Q: The target is a carrier domain-containing protein from an unclassified Streptomyces: MSVSKQAFTDERAPYDEFMKELWAEVLGVEIDYDRGFLDNGGDSFRAVQIVNRVFEETGKEIDYLDVLEAQSPGALSRLLASAPSGR

The starting binder is a nanobody, numbered sequentially along its chain: QVKLQQSGGGLVQPGGSLRLSCAASESFSNLVDAGWYRQAPGNQRELVATITSGGSTSYADSVKGRFTISRDNAKNTVYLQMNNLEPGDTAVYYCNLVYREAPGLYNNYWGQGTQVTVSS

Predicted starting complex, target first:
Amino acid sequence: MSVSKQAFTDERAPYDEFMKELWAEVLGVEIDYDRGFLDNGGDSFRAVQIVNRVFEETGKEIDYLDVLEAQSPGALSRLLASAPSGR
Amino acid sequence: QVKLQQSGGGLVQPGGSLRLSCAASESFSNLVDAGWYRQAPGNQRELVATITSGGSTSYADSVKGRFTISRDNAKNTVYLQMNNLEPGDTAVYYCNLVYREAPGLYNNYWGQGTQVTVSS
Repeated sequence: MSVSKQAFTDERAPYDEFMKELWAEVLGVEIDYDRGFLDNGGDSFRAVQIVNRVFEETGKEIDYLDVLEAQSPGALSRLLASAPSGR
Repeated sequence: QVKLQQSGGGLVQPGGSLRLSCAASESFSNLVDAGWYRQAPGNQRELVATITSGGSTSYADSVKGRFTISRDNAKNTVYLQMNNLEPGDTAVYYCNLVYREAPGLYNNYWGQGTQVTVSS
């Protein structure tokens, strides 16, 4: 039963796996990791889900527009890594 | 809780114009994004137009040059001006407003829907 909870993020990309899994869950489709949020079927409703889930899981707030305009899950992951904690 | 009241739809001939309104019960001071979506029977909602809190707009290719989104912060209202309407524009139109209500707490609010019918 090896699952995502034991997958530690790389120090340089600590949120890559988290973000890939979150996009897949919220968008409900197979994600093309080289395409943006909107190109993978995102919209304002799902972008709100992403922002809220990120804050719930990490304590960090990312900008709603950064989700909508994200060019890949990796790009959003790196933005999240640099975001300040909301605590 | 933000409540949205839509108005302005109806039946129109091809080439005609309609203006949709979406009035919010709350100030736009925390508004991040506003948009119009449309849904024809049997289809998913599709994004038609957006306007950010900063005033940047975006449009679906099928409506560019014919539709204009705008807002009036003093009236807490978002508009969609629809010109040169085509039968393919027939749908229920929904406004959607995104507010940042607290750190990490964003909410979407949807209007009740307005039928637009373009028929000769």

Where do they meet?

A: On a mostly helical site. The structures and binding outcomes here are all computed, not measured. Target Y64 lies against binder V32, D33, V98 and Y106, and target F45 and V48 against binder N108. Binder Y37 and N96 hydrogen-bond to target S44. In the binder's CDR3 loop, R100 forms a salt bridge with target E61, which also hydrogen-bonds to the backbone of binder G104.

Q: Is P103F+G104Y expected to increase affinity for the target?

A: No, a decrease is expected. Binder P103 only grazes target F55 and E61, while G104 supplies that backbone bond. With two aromatic rings there, the mutant cannot be placed reliably, perhaps because the loop needs the backbone shapes that proline and glycine favor. The starting design remains the incumbent, the best so far and the basis for the next mutant.

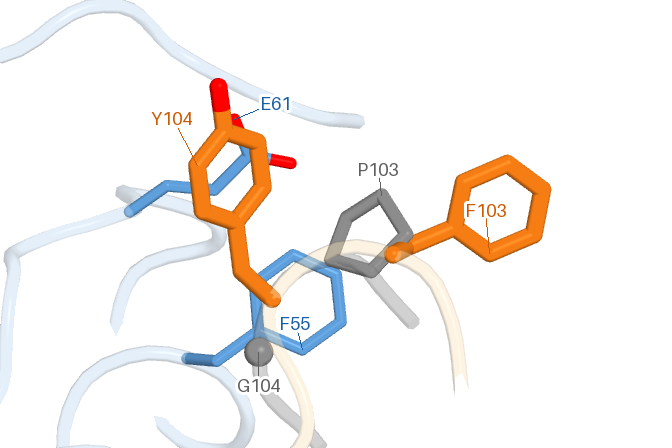
P103F+G104Y beside target F55 and E61, with old side chains gray, new ones orange and target residues blue. Each close-up shows one of several predicted models, with close polar atoms joined by dashes; the description keeps to bonds found in a majority of the models.

Q: Does the A102R+G104M mutant bind more tightly than the incumbent?

A: No, it is predicted to bind less tightly. Binder A102 has little contact with target E61 to lose, but G104 is again replaced, and no dependable binding arrangement emerges. Losing glycine is a plausible shared cause, though neither mutant isolates it.

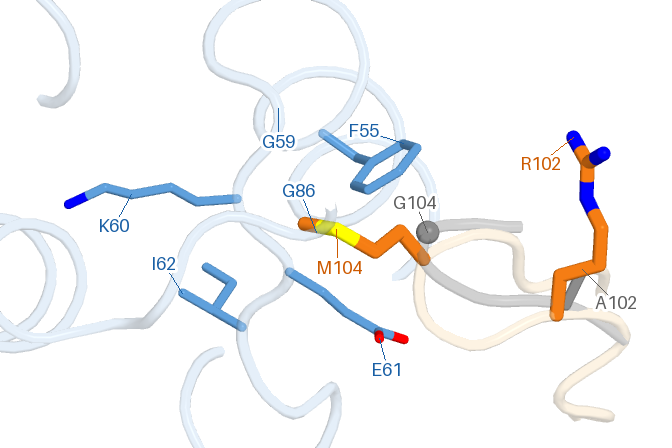
A102R+G104M overlaid on the earlier pose, near target F55, K60 and E61.

Q: Is binding gained or reduced with S58T+N108I?

A: Gained, by prediction, and both swaps carry forward. Binder position 58, in CDR2, makes no lasting contact as either residue. I108 rests on target F45 and V48 as asparagine does, and a nonpolar side chain probably suits that greasy patch better than an amide.

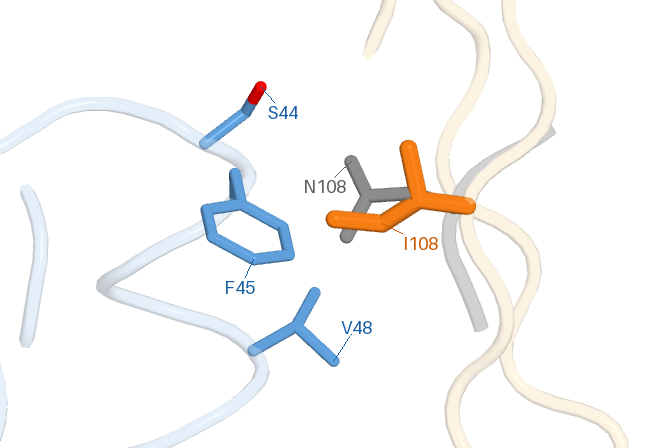
N108I with target S44, F45 and V48.

Q: Can you tell me whether L105Q+Y106W+I108S improves or worsens binding?

A: It improves predicted binding and becomes the incumbent. Binder W106 keeps tyrosine's contacts with target V48, V51 and Y64 and its hydrogen bonds to N52 and E61, while the larger ring adds packing against target E61 and D63. Binder S108 trades target F45 for a hydrogen bond to S44, and position 105 still just brushes target N52. Elsewhere, binder R100 gains packing against target E61, and binder Y37 loses a bond to target S44. Tryptophan's broader footprint may explain the gain, but the swaps come together.

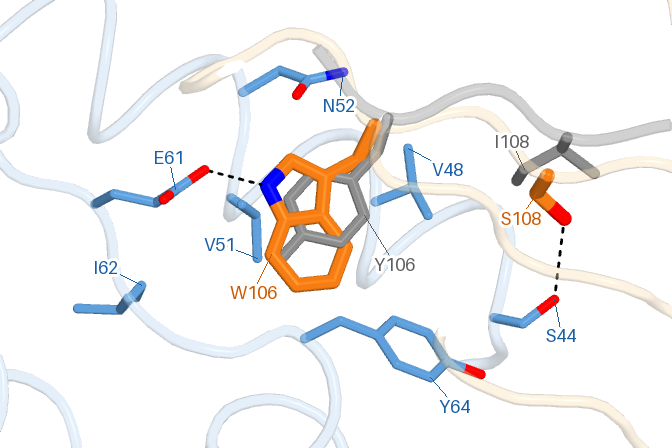
Y106W+I108S among target S44, V48, V51, N52, E61 and Y64.

Q: Is W106Y+S108D expected to raise affinity?

A: No, a decrease is expected. Tyrosine at binder 106 gives up the packing on target E61 and D63 and the hydrogen bond to E61. Binder D108 loses target S44 and V48 and sits against F45, probably a poor neighbor for a negative charge.

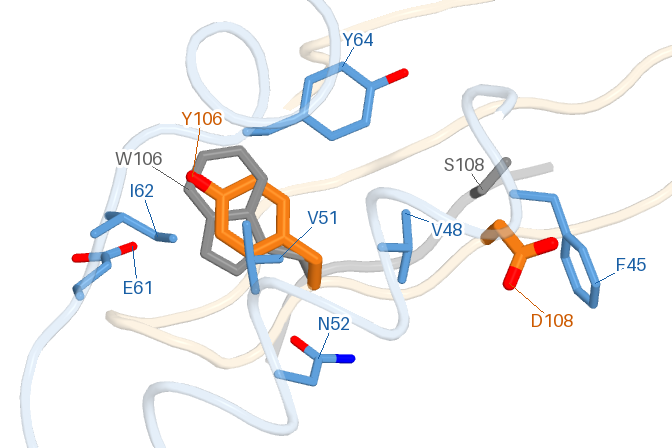
W106Y+S108D with target F45, V48, V51, E61 and Y64.

Q: Does R100E+G104S bind more tightly than the incumbent?

A: No, less tightly in the prediction. The binder adopts a different pose, in which neither new residue keeps hold of the target. The salt bridge and backbone bond to target E61 both vanish, and glutamate at binder 100 may repel that like charge.

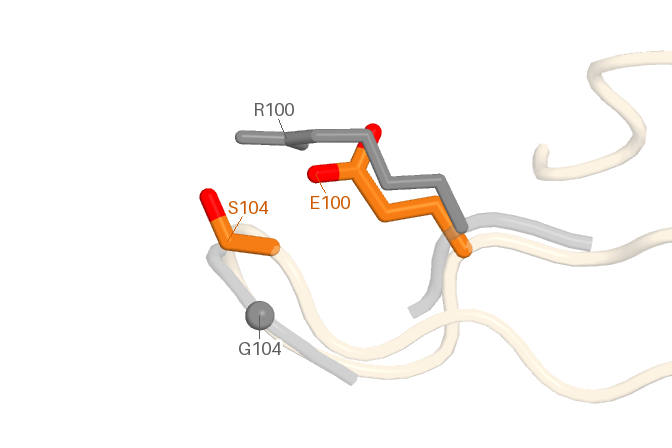
R100E+G104S, with the old binder overlaid on the new pose and no target residue close enough to draw.

Q: Is binding gained or reduced with P103N+W106H?

A: Greatly reduced, by prediction. In the incumbent, binder P103 rests on target F55, and W106 spans target V48, V51 and Y64, among others. The mutant has no trustworthy pose; its more polar replacements may cover those surfaces poorly.

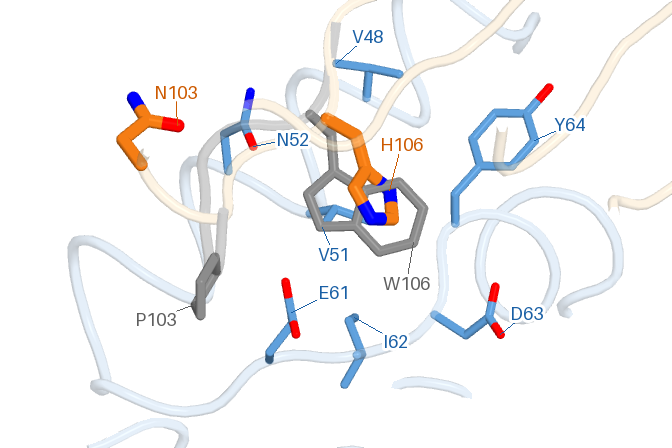
P103N+W106H overlaid on the earlier pose, with target V48, V51, N52, E61 and Y64.

Q: Does N107S+S108T improve or worsen binding?

A: It worsens predicted binding. Binder 107 only skims target V48 either way. T108 keeps contact with V48 but loses serine's hydrogen bond to target S44, possibly because the added methyl group turns the hydroxyl away.

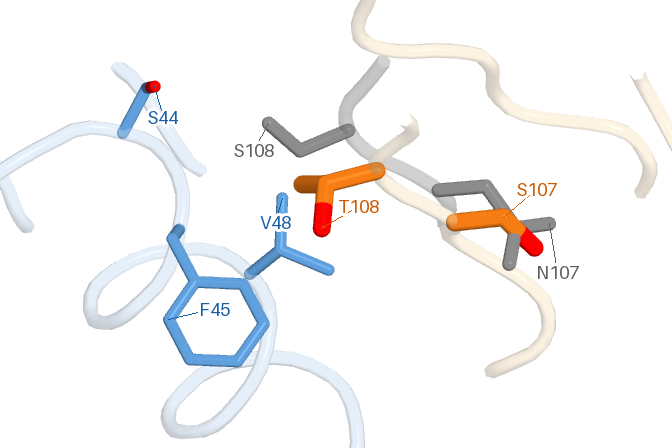
N107S+S108T beside target S44, F45 and V48.

Q: Is P103L+N107F+S108V expected to increase affinity?

A: No, a large decrease is expected. The binder loses the proline against target F55 and the hydroxyl bonded to target S44, and gains a bulky ring near target V48. Its placement is too uncertain for contacts to show which swap matters.

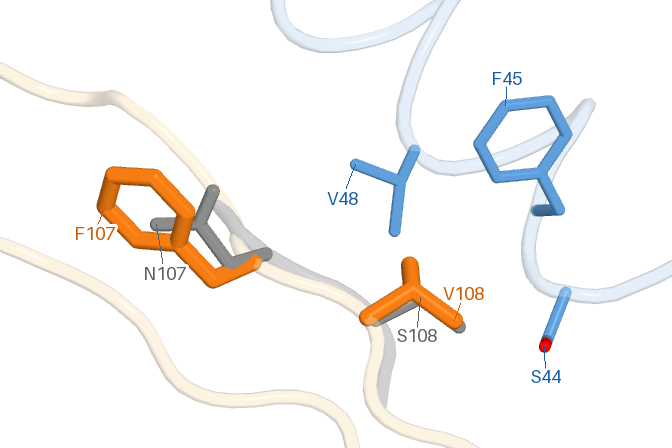
N107F+S108V overlaid on the earlier pose, near target S44, F45 and V48.

Q: Does G104S+Q105N bind more tightly than the incumbent?

A: No, it is predicted to bind far less tightly. Binder Q105 hardly reaches target N52, whereas the G104 backbone bonds to target E61. Even these modest swaps leave no reliable pose, suggesting that position 104 tolerates side chains poorly.

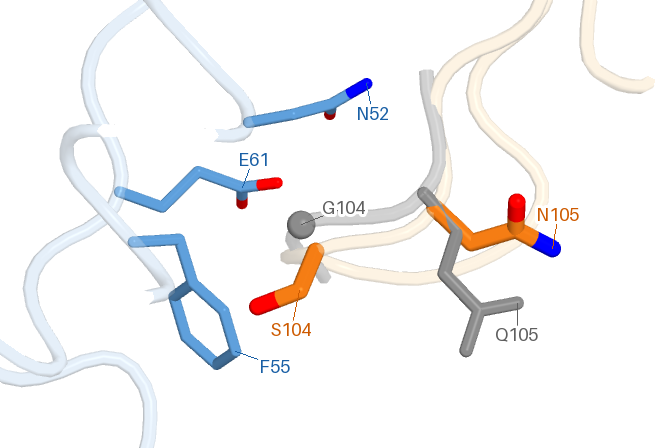
G104S+Q105N overlaid on the earlier pose, with target N52, F55 and E61.

Q: Is binding gained or reduced with D33W+S56R?

A: Gained, by prediction, making this the new incumbent. In CDR1, binder W33 gives up aspartate's hydrogen bond to target Y64 but spreads across target S44, Y64 and L68. In CDR2, binder R56 forms a salt bridge with target E69, where serine has no stable contact. Binder Y37 also gains bonds to target S44, while W106 loses packing on target V48 and D63 and adds it on N52. Both the wider ring and the new charge pair could contribute.

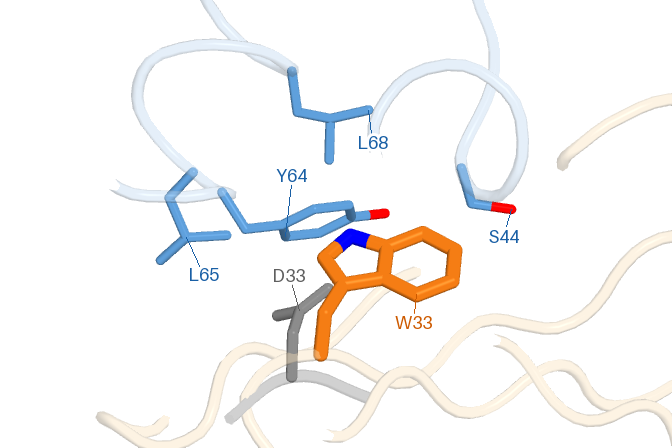
D33W with target S44, Y64, L65 and L68.

Q: Can you tell me whether R100K+P103F improves or worsens binding?

A: It sharply worsens predicted binding. Binder R100 pairs with target E61 and P103 lies on target F55, but the mutant finds no convincing position. Since lysine keeps the charge, suspicion falls on losing proline, although lysine's shorter reach could also matter.

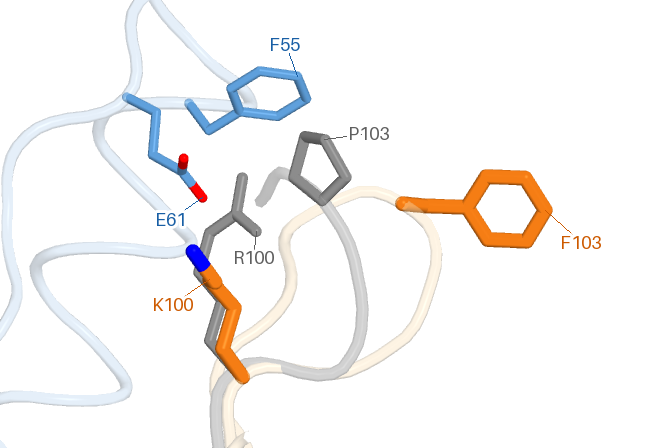
R100K+P103F overlaid on the earlier pose, beside target F55 and E61.

Q: Is W33Y+R100H+P103H expected to increase affinity?

A: No, a large drop is expected. These swaps alter the binder's ring over target Y64 and L68, its salt bridge to target E61 and its proline on target F55. Without a credible pose, their effects cannot be separated.

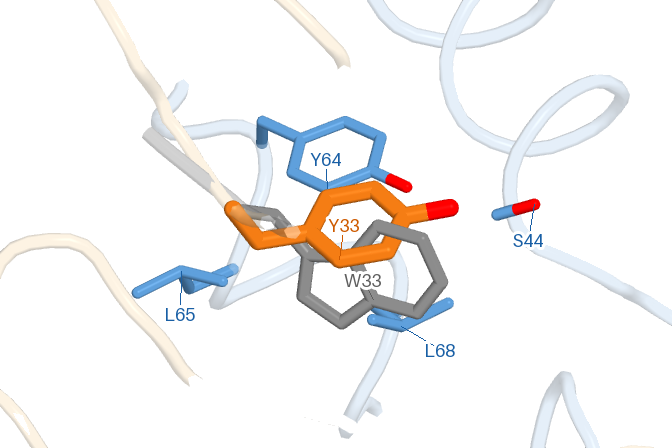
W33Y overlaid on the earlier pose, with target S44, Y64, L65 and L68.

Q: Does W33L+W106Y bind more tightly than the incumbent?

A: No, far less tightly in the prediction. Both binder tryptophans touch target Y64, with W33 extending to target L68 and W106 to target V51. The mutant's contacts are uncertain, but smaller side chains presumably cover less of this surface.

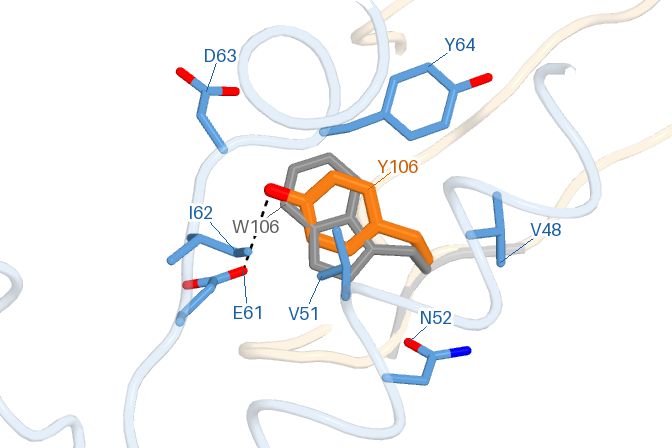
W106Y among target V48, V51, N52, E61 and Y64.

Q: Is binding gained or reduced with R56P+A102V?

A: Greatly reduced, by prediction. Proline cannot replace binder R56's salt bridge to target E69 and may distort CDR2, while binder A102 makes only glancing contact with target E61. The mutant lacks a dependable pose, so valine cannot be cleared either.

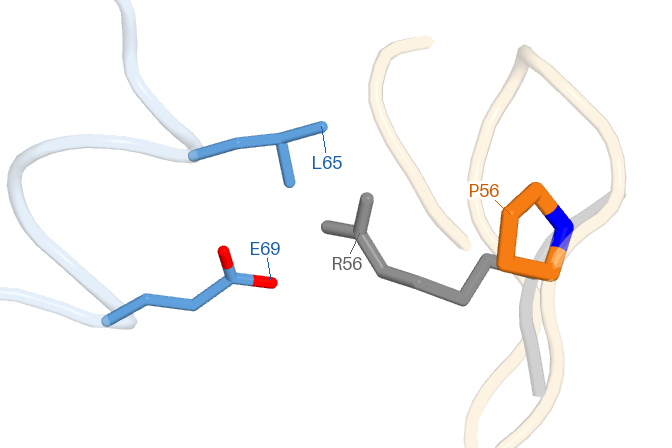
R56P overlaid on the earlier pose, near target L65 and E69.

Q: Does R100H+S108L improve or worsen binding?

A: It improves predicted binding, and both swaps are kept. In this incumbent, binder S108 touches only target F45, whereas leucine covers target S44, F45 and V48. Binder H100 replaces the salt bridge to target E61 with a hydrogen bond. Binder W106 loses its bond to target E61 and its contact with Y64, and binder Y37 loses its bond to the target S44 backbone. Leucine's fuller packing may outweigh those losses, though histidine could contribute too.

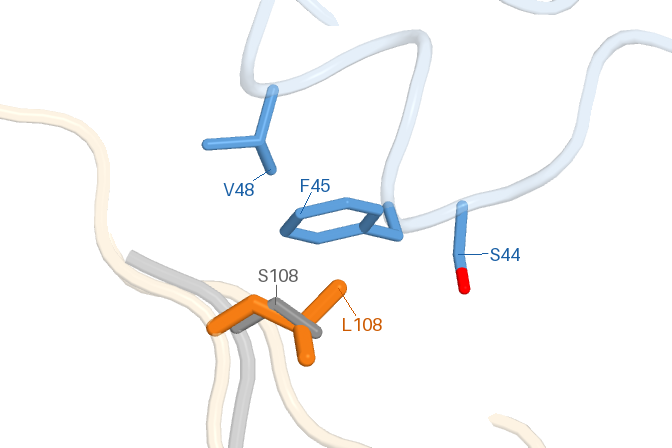
S108L with target S44, F45 and V48.

Q: Which design is best overall?

A: The one carrying D33W+S56R+S58T+R100H+L105Q+Y106W+N108L, predicted to bind far better than the start, with a confidently modelled interface: QVKLQQSGGGLVQPGGSLRLSCAASESFSNLVWAGWYRQAPGNQRELVATITSGGRTTYADSVKGRFTISRDNAKNTVYLQMNNLEPGDTAVYYCNLVYHEAPGQWNLYWGQGTQVTVSS

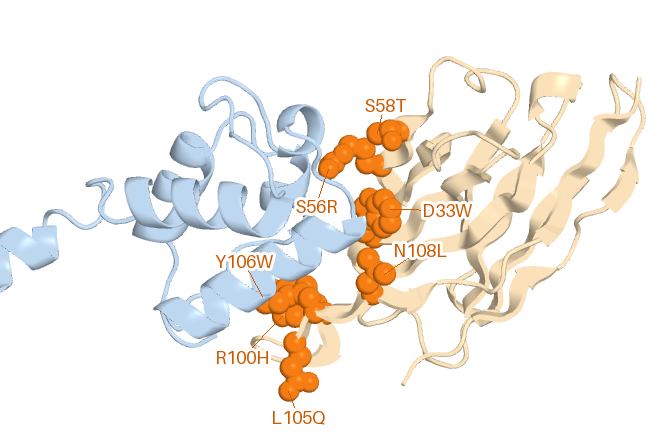
The final complex, with the target pale blue, the binder pale orange and side chains that differ from the start as orange spheres.

Q: What does this target want from a binder?

A: The predictions favor broad packing over its helices: tryptophan at binder 33 across target Y64, L65 and L68, tryptophan at binder 106 against target V51, N52 and E61, and leucine at binder 108 on target F45 and V48. The unchanged binder V32, T52 and V98 complete that surface. Around it, they favor polar partners: binder R56 for target E69, binder Y37 and N96 for target S44, and histidine or arginine at binder 100, plus the G104 backbone, for target E61.

They disfavor shrinking the tryptophans, putting acidic residues at binder 100 or 108, and proline at 56. Every mutant replacing binder P103 or G104 is predicted to bind worse, so that pair looks worth keeping. All swaps come in combinations, so each single-position preference remains an inference.